Target, a YjaG family protein from Dasania: MKFENLLATSWRDIAYCTALLERMYPNYCLFSELTESGDAKVLRNGLDTLWASCAGHEQTVDFNKQLEKLEPVMPDSENCEFFGVRPAADACVALAMLFDCCAGNQPLETEAFEKLYCSTIMAYLEFVQPELNAEQAQQHELMVDAEAYFAELRQRLAEDALPQKDSVKALKSFAGSIAVSNIGIATQ

Starting minibinder: MSRFERIIERILEAVEDNEELRSKVRARAAFALPPDDDDDDDERQRRIQERLLRVILRFLRNQ

Predicted starting complex, target first:
Amino acid sequence: MKFENLLATSWRDIAYCTALLERMYPNYCLFSELTESGDAKVLRNGLDTLWASCAGHEQTVDFNKQLEKLEPVMPDSENCEFFGVRPAADACVALAMLFDCCAGNQPLETEAFEKLYCSTIMAYLEFVQPELNAEQAQQHELMVDAEAYFAELRQRLAEDALPQKDSVKALKSFAGSIAVSNIGIATQ
Amino acid sequence: MSRFERIIERILEAVEDNEELRSKVRARAAFALPPDDDDDDDERQRRIQERLLRVILRFLRNQ
Repeated sequence: MKFENLLATSWRDIAYCTALLERMYPNYCLFSELTESGDAKVLRNGLDTLWASCAGHEQTVDFNKQLEKLEPVMPDSENCEFFGVRPAADACVALAMLFDCCAGNQPLETEAFEKLYCSTIMAYLEFVQPELNAEQAQQHELMVDAEAYFAELRQRLAEDALPQKDSVKALKSFAGSIAVSNIGIATQ
Repeated sequence: MSRFERIIERILEAVEDNEELRSKVRARAAFALPPDDDDDDDERQRRIQERLLRVILRFLRNQ
């Protein structure tokens, strides 16, 4: 097999970032429900496609097409007056970045996804607790939870002796078992 | 303070013994708040906030 793209990422990195996005997806869902706009099913299908791709399914996925499907449902942050647009937009940006990486258009750097994940938390804290200084915000329980989640995902992926498909299934199950988003929005 | 904010405060008082639940209610309430100086008489904002109150009440019922 030809190396079609030197920007191609490992299935472990794709699974890691997809698990991060699973904790951001409920923020979009709530925003979409409240504004009666967008379409959470588009994001759900995109996430499920990412899980299938990192599991090694033989289906050919055109991630540029996935980007095209996502664009019309992305929130318009510049013309929305509600704070909730920020977490919803961040989820879409993270998903679009991952599609772009999987399409081979840019290298996947997991730290970029961690930064965006945490950026949503920091924006939320600044909005609801503006009295916190940067050090206090970094020590906030939501940031502590984020770091713990990153560590747990990395540990599971590093310690996993399972075949790729089974490892991805287990990680998806773990990510799906967490009832709250990165800012505390319940999945239901 | 707007009507929406007063209702949220009453909800938070009703669950004052449960900090985890208070945190989850605050996270939801933030979604329908304007970023800074917004007019709370905006009809669209009011409709979104009413919908959010129903979402919060549904969430609390399922606890």

All structures and binding changes here were computed by a model assessing predicted interfaces, and none was measured.

## Mutant 1: L33I/R51A

L33I/R51A was predicted to bind more weakly than the start, which remained the working design. Binder loop residue Leu33 had touched target Phe127 and formed a backbone hydrogen bond with Phe83, while binder Arg51, in helix 3, had lain against target Leu34 and salt-bridged Glu36. Alanine cannot make that bridge, but the mutant could not be placed reliably, and either substitution may have been responsible.

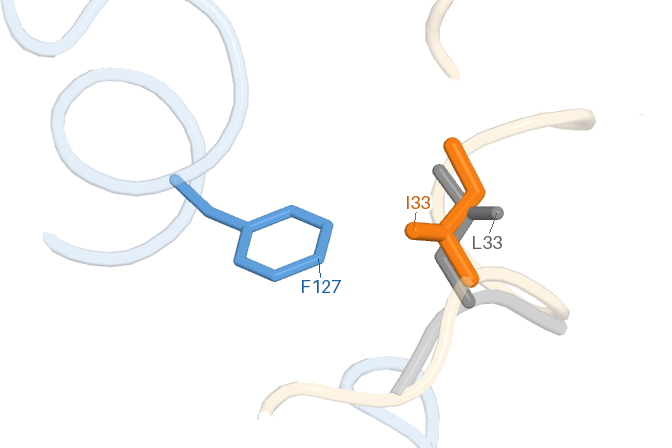
L33I beside target Phe127, with the old side chain gray, the new one orange and the target blue. Throughout, dashed lines are the polar contacts of just the one model drawn; the text goes by what most predictions agree on, which may be fewer bonds.

## Mutant 2: D42S

D42S left predicted binding about the same and was not kept. Serine removed a negative charge from the binder's loop near target Glu81. The mutant's placement was uncertain, but the outcome suggested that this repulsion mattered little.

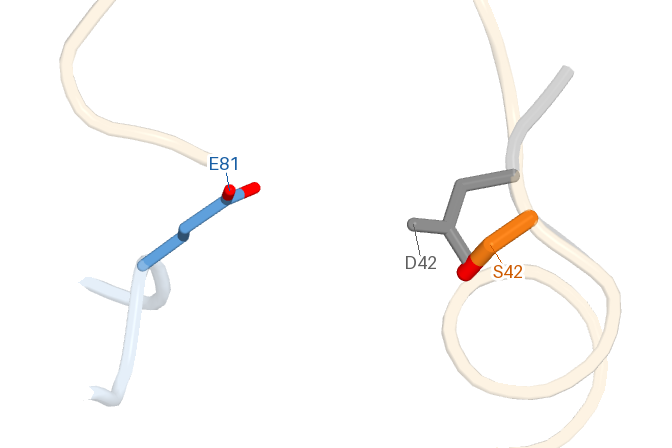
D42S and target Glu81.

## Mutant 3: R44N

R44N came out about level in the prediction and was set aside. Both arginine and asparagine at this helix 3 position only grazed target Phe82, so there was apparently little to lose.

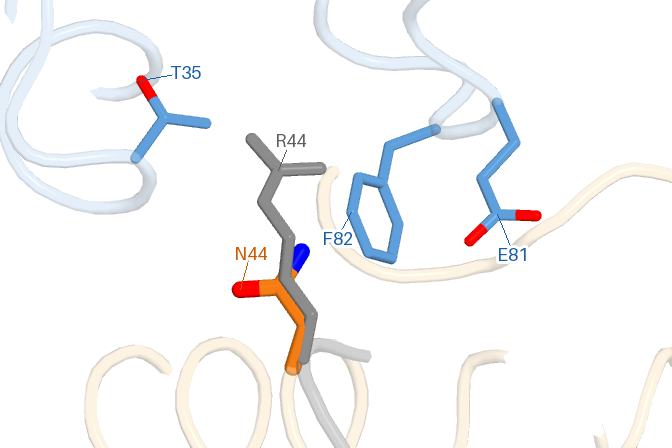
R44N with target Thr35, Glu81 and Phe82.

## Mutant 4: A30V

A30V brought a large predicted gain and became the working design. In helix 2, binder Ala30 had rested against target Phe127, and the larger valine also reached Val128.

The binder shifted as well. Its Lys24 met target Ala186, and its Arg28 gained contact with target Leu30 and a salt bridge to Glu33. Binder Ala27 drew back from target Tyr124, as did binder Gln45 and Ile48 from target Phe82. The gain may have reflected the extra hydrophobic contact, the new seating, or both.

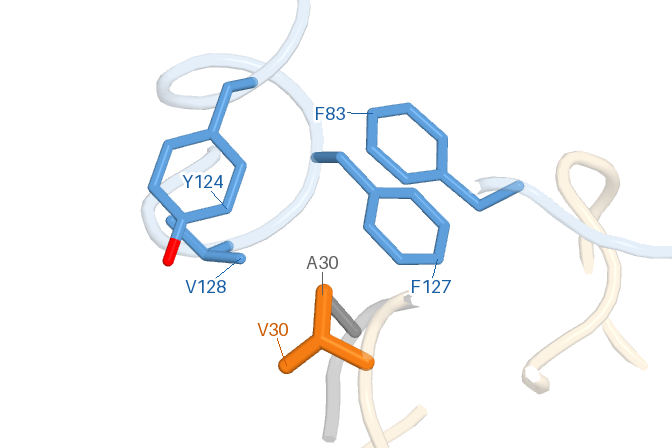
A30V among target Phe83, Tyr124, Phe127 and Val128.

## Mutant 5: R28T/P34Q

R28T/P34Q came out far behind in the prediction and was dropped. In helix 2, binder Thr28 still touched target Leu30 but lost arginine's contact with Leu34 and bridge to Glu33. In the loop, Gln34 pressed against target Glu81 and Phe82, where proline had made only slight contacts. The binder moved, and its Phe31 lost a backbone hydrogen bond to target Phe83. The losses presumably outweighed the new contacts, though neither substitution was tested alone.

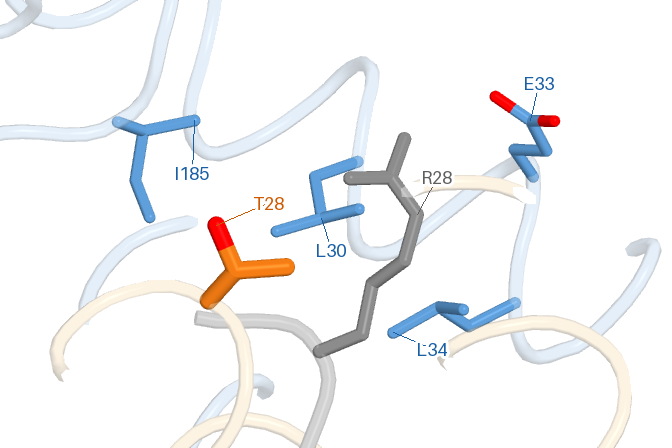
R28T with target Leu30, Glu33, Leu34 and Ile185.

## Mutant 6: F31V/V55R

Predicted binding was sharply reduced by F31V/V55R, which was discarded. Binder Phe31, in helix 2, had filled a largely hydrophobic pocket lined by target residues including Leu30, Phe31, Pro87 and Ile185. Binder Val55, in helix 3, had touched target Leu34. No dependable arrangement emerged, but valine could have underfilled the pocket, and arginine could have put a charge against a nonpolar surface.

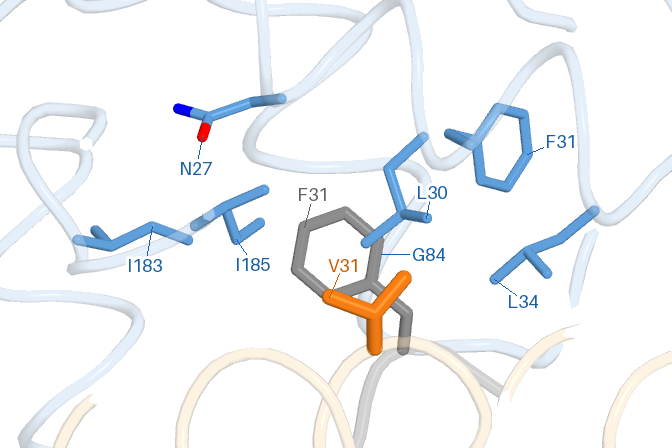
F31V amid target Asn27, Leu30, Phe31, Leu34 and Ile185.

## Mutant 7: R28L/L33A

R28L/L33A was predicted to bind more tightly, and both substitutions joined A30V in the working design. Binder Leu28 traded arginine's contacts, including the bridge to target Glu33, for hydrophobic contact with Ile185. Binder Ala33 kept the backbone bond to target Phe83 and the contact with Phe127, so neither needed leucine. The binder also shifted, bringing its Val30 against target Tyr124, its Phe31 against Phe82 and its Ile48 against Leu34. The credit could not be divided between the substitutions.

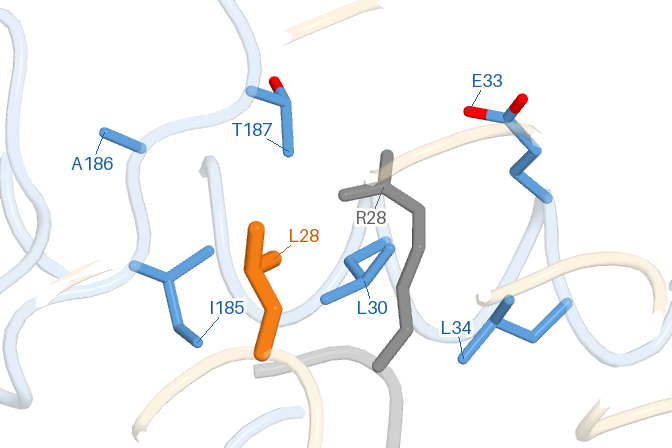
R28L with target Leu30, Glu33, Leu34 and Ile185.

## Mutant 8: A32L/R51D

A32L/R51D was expected to hurt badly and was not adopted. Binder Arg51 had hydrogen-bonded to the backbone of target Leu34 and paired with Glu36, which aspartate would tend to repel. Binder Ala32, in helix 2, had skimmed target Leu34 and Phe82, where leucine may have been too bulky. Without a trustworthy model of the complex, both explanations remained tentative.

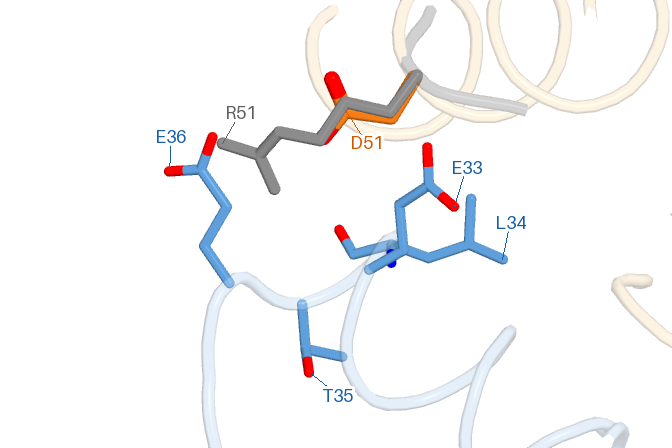
R51D overlaid on the working design's pose, near target Glu33, Leu34, Thr35 and Glu36.

## Mutant 9: A27R/R51K

Predicted binding was essentially unchanged by A27R/R51K, so the working design stood. In helix 2, binder Arg27 replaced alanine's glancing contacts with firmer ones to target Tyr124, Leu142 and Gly184, plus a salt bridge to Glu141. Binder Lys51 kept the bridge to target Glu36 but lost the hydrogen bond to the Leu34 backbone. These effects may have cancelled, or each may have been small.

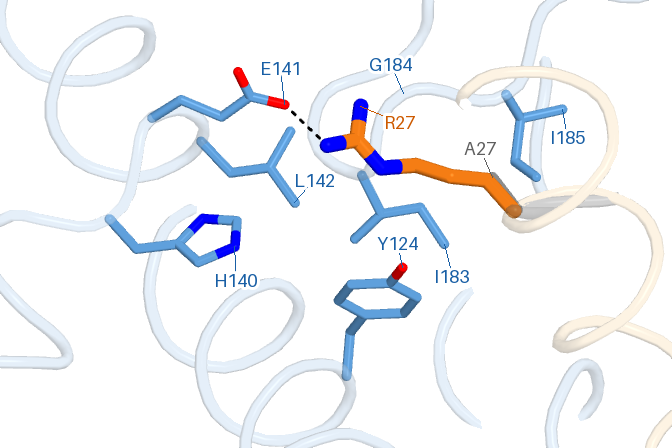
A27R with target Tyr124, Glu141, Leu142 and Gly184.

## Mutant 10: F31S/R51G

F31S/R51G gave a large predicted loss and was rejected. Small, polar serine replaced the binder's pocket-filling ring, and glycine removed the side chain that had paired with target Glu36. Either could explain why the binder no longer had a well-defined position.

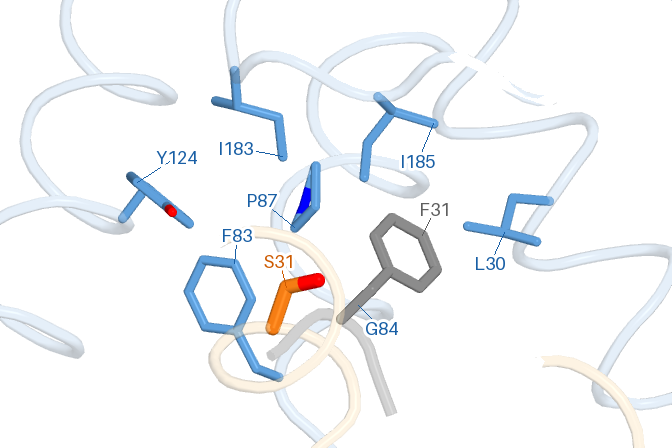
F31S overlaid on the working design's pose, among target Leu30, Gly84, Pro87 and Ile185.

## Mutant 11: F31Y/R51L

F31Y/R51L fell far behind in the prediction and was not retained. Tyrosine preserved the binder's ring but added a hydroxyl that the mostly nonpolar pocket may not have tolerated. Leucine could make neither of binder Arg51's polar bonds. The modelled complex was too uncertain to distinguish these causes.

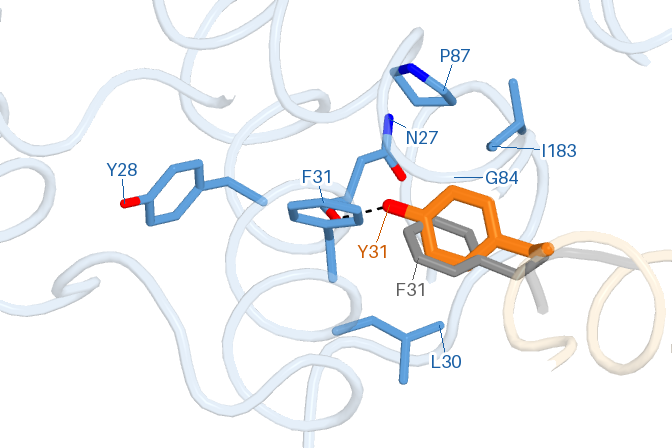
F31Y with target Asn27, Tyr28, Leu30, Phe31 and Pro87.

## Mutant 12: R58Y

R58Y was predicted to bind much more weakly, and arginine stayed. Binder Arg58, in helix 3, had formed a salt bridge with target Glu33. Although the mutant's placement was unreliable, this lone substitution suggested that the charge pair mattered, or that a bulky ring fitted poorly there.

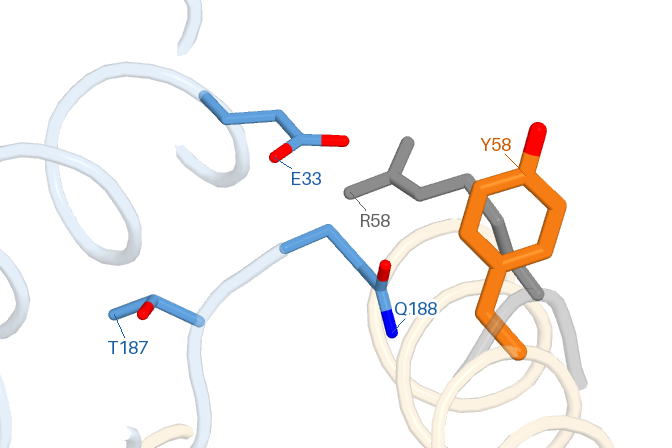
R58Y near target Glu33, Thr187 and Gln188.

## Mutant 13: F31S/Q45Y

With F31S/Q45Y, predicted binding was greatly reduced, and neither substitution was kept. Binder Gln45, in helix 3, had only brushed target Glu81 and Phe82, whereas binder Phe31 had sat within the pocket. Losing that ring seemed the likelier cause, but no convincing structure emerged, and harm from Tyr45 could not be excluded.

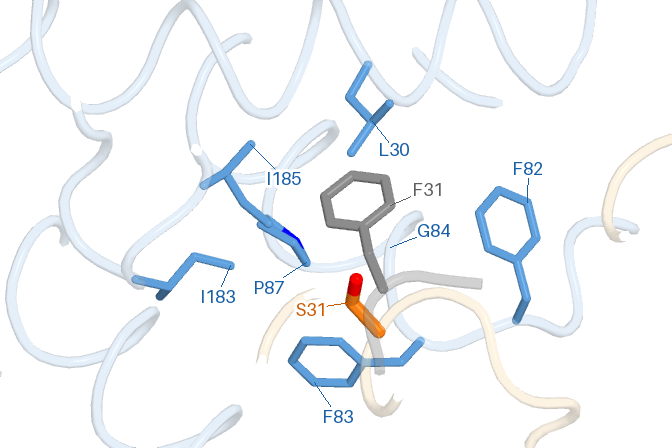
F31S superimposed on the working design's pose, with target Leu30, Phe82, Pro87 and Ile185.

## Mutant 14: R44I

R44I was expected neither to help nor to hurt, and was left out. Binder Arg44 had lightly touched target Thr35, Asn79 and Cys80, and isoleucine made no consistent contact. As with asparagine earlier, the position appeared peripheral.

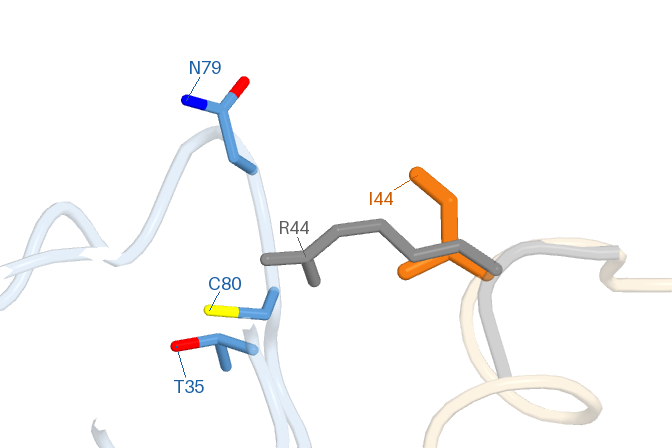
R44I with target Thr35, Asn79 and Cys80.

## Mutant 15: F31W/R51K

F31W/R51K produced a steep predicted loss and was not carried forward. Its contacts could not be established. Because R51K had been tolerated alongside A27R, suspicion fell on binder Trp31, whose double ring was probably too large for the pocket.

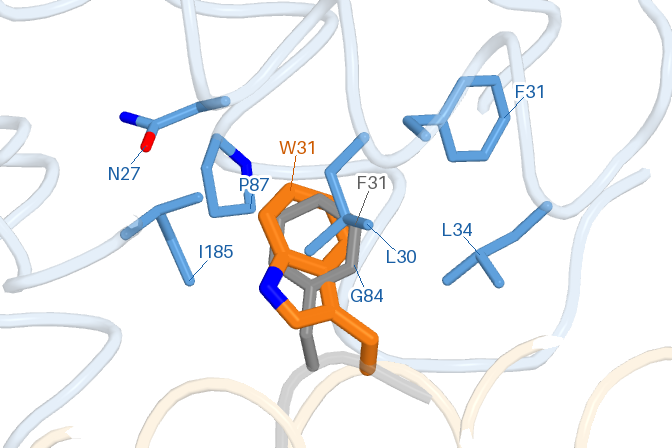
F31W amid target Asn27, Leu30, Phe31, Leu34 and Pro87.

## Mutant 16: V30A/F59L

V30A/F59L improved predicted binding and became the working design. Back at alanine, binder position 30 retained only faint contact with target Tyr124, Phe127 and Val128. In helix 3, binder Leu59 kept phenylalanine's contacts with target Ala186 and Gln188, but not with Thr187. Binder Arg58 gained a hydrogen bond to the backbone of that threonine, while binder Gln63 lost one to target Gln188. The smaller leucine may have made room for Arg58, though its effect was not isolated. Valine at 30, so useful earlier, was apparently dispensable in this setting.

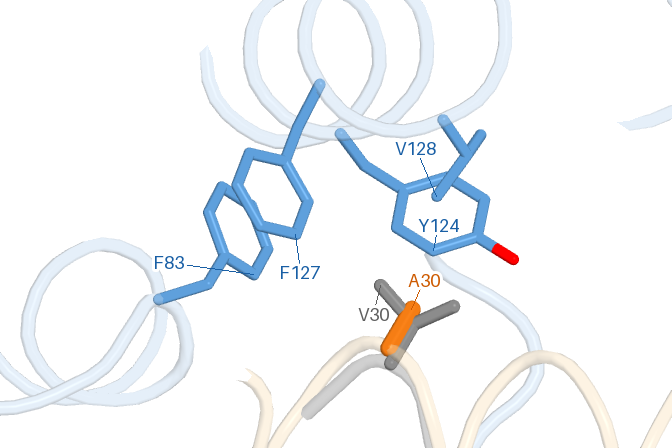
V30A among target Phe83, Tyr124, Phe127 and Val128.

## What the predictions favored

The best design carried R28L/L33A/F59L, had a confidently modelled interface and came out far ahead of the start in the prediction.

Final sequence: MSRFERIIERILEAVEDNEELRSKVRALAAFAAPPDDDDDDDERQRRIQERLLRVILRLLRNQ

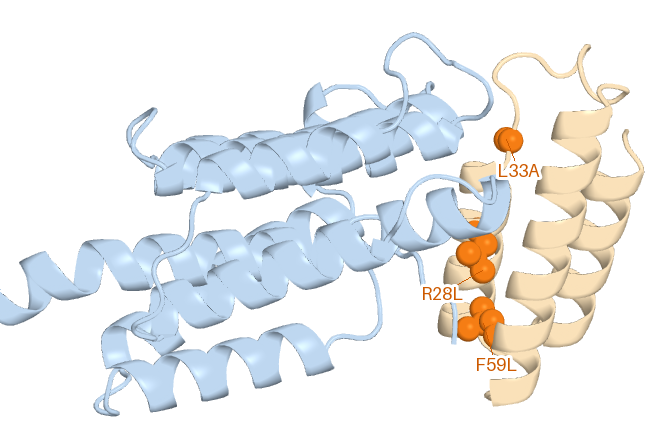
The final complex, with the target pale blue, the binder pale orange and side chains differing from the start as orange spheres.

The predictions favored phenylalanine at binder position 31, its ring among target Leu30, Phe31, Leu34, Phe82, Pro87 and Ile185. Backbone hydrogen bonds joined binder positions 31 and 33 to target Gly84 and Phe83, and alanine sufficed at 33. Aliphatic binder side chains surrounded this center: Leu28 against target Ile185, Ile48 and Leu52 against Leu34, Val55 against Leu30, and Leu59 against Ala186. Positive charges were favored opposite target Glu33 and Glu36, with arginine at binder position 58 and arginine, or possibly lysine, at 51.

The changes to avoid were tyrosine at binder position 58 and, judging only from paired substitutions, a smaller, larger or more polar residue at 31, or loss of the positive charge at 51. R28T/P34Q was also strongly disfavored. Substitutions at 42 and 44 made little predicted difference, while the choice between alanine and valine at 30 appeared to depend on the rest of the binder.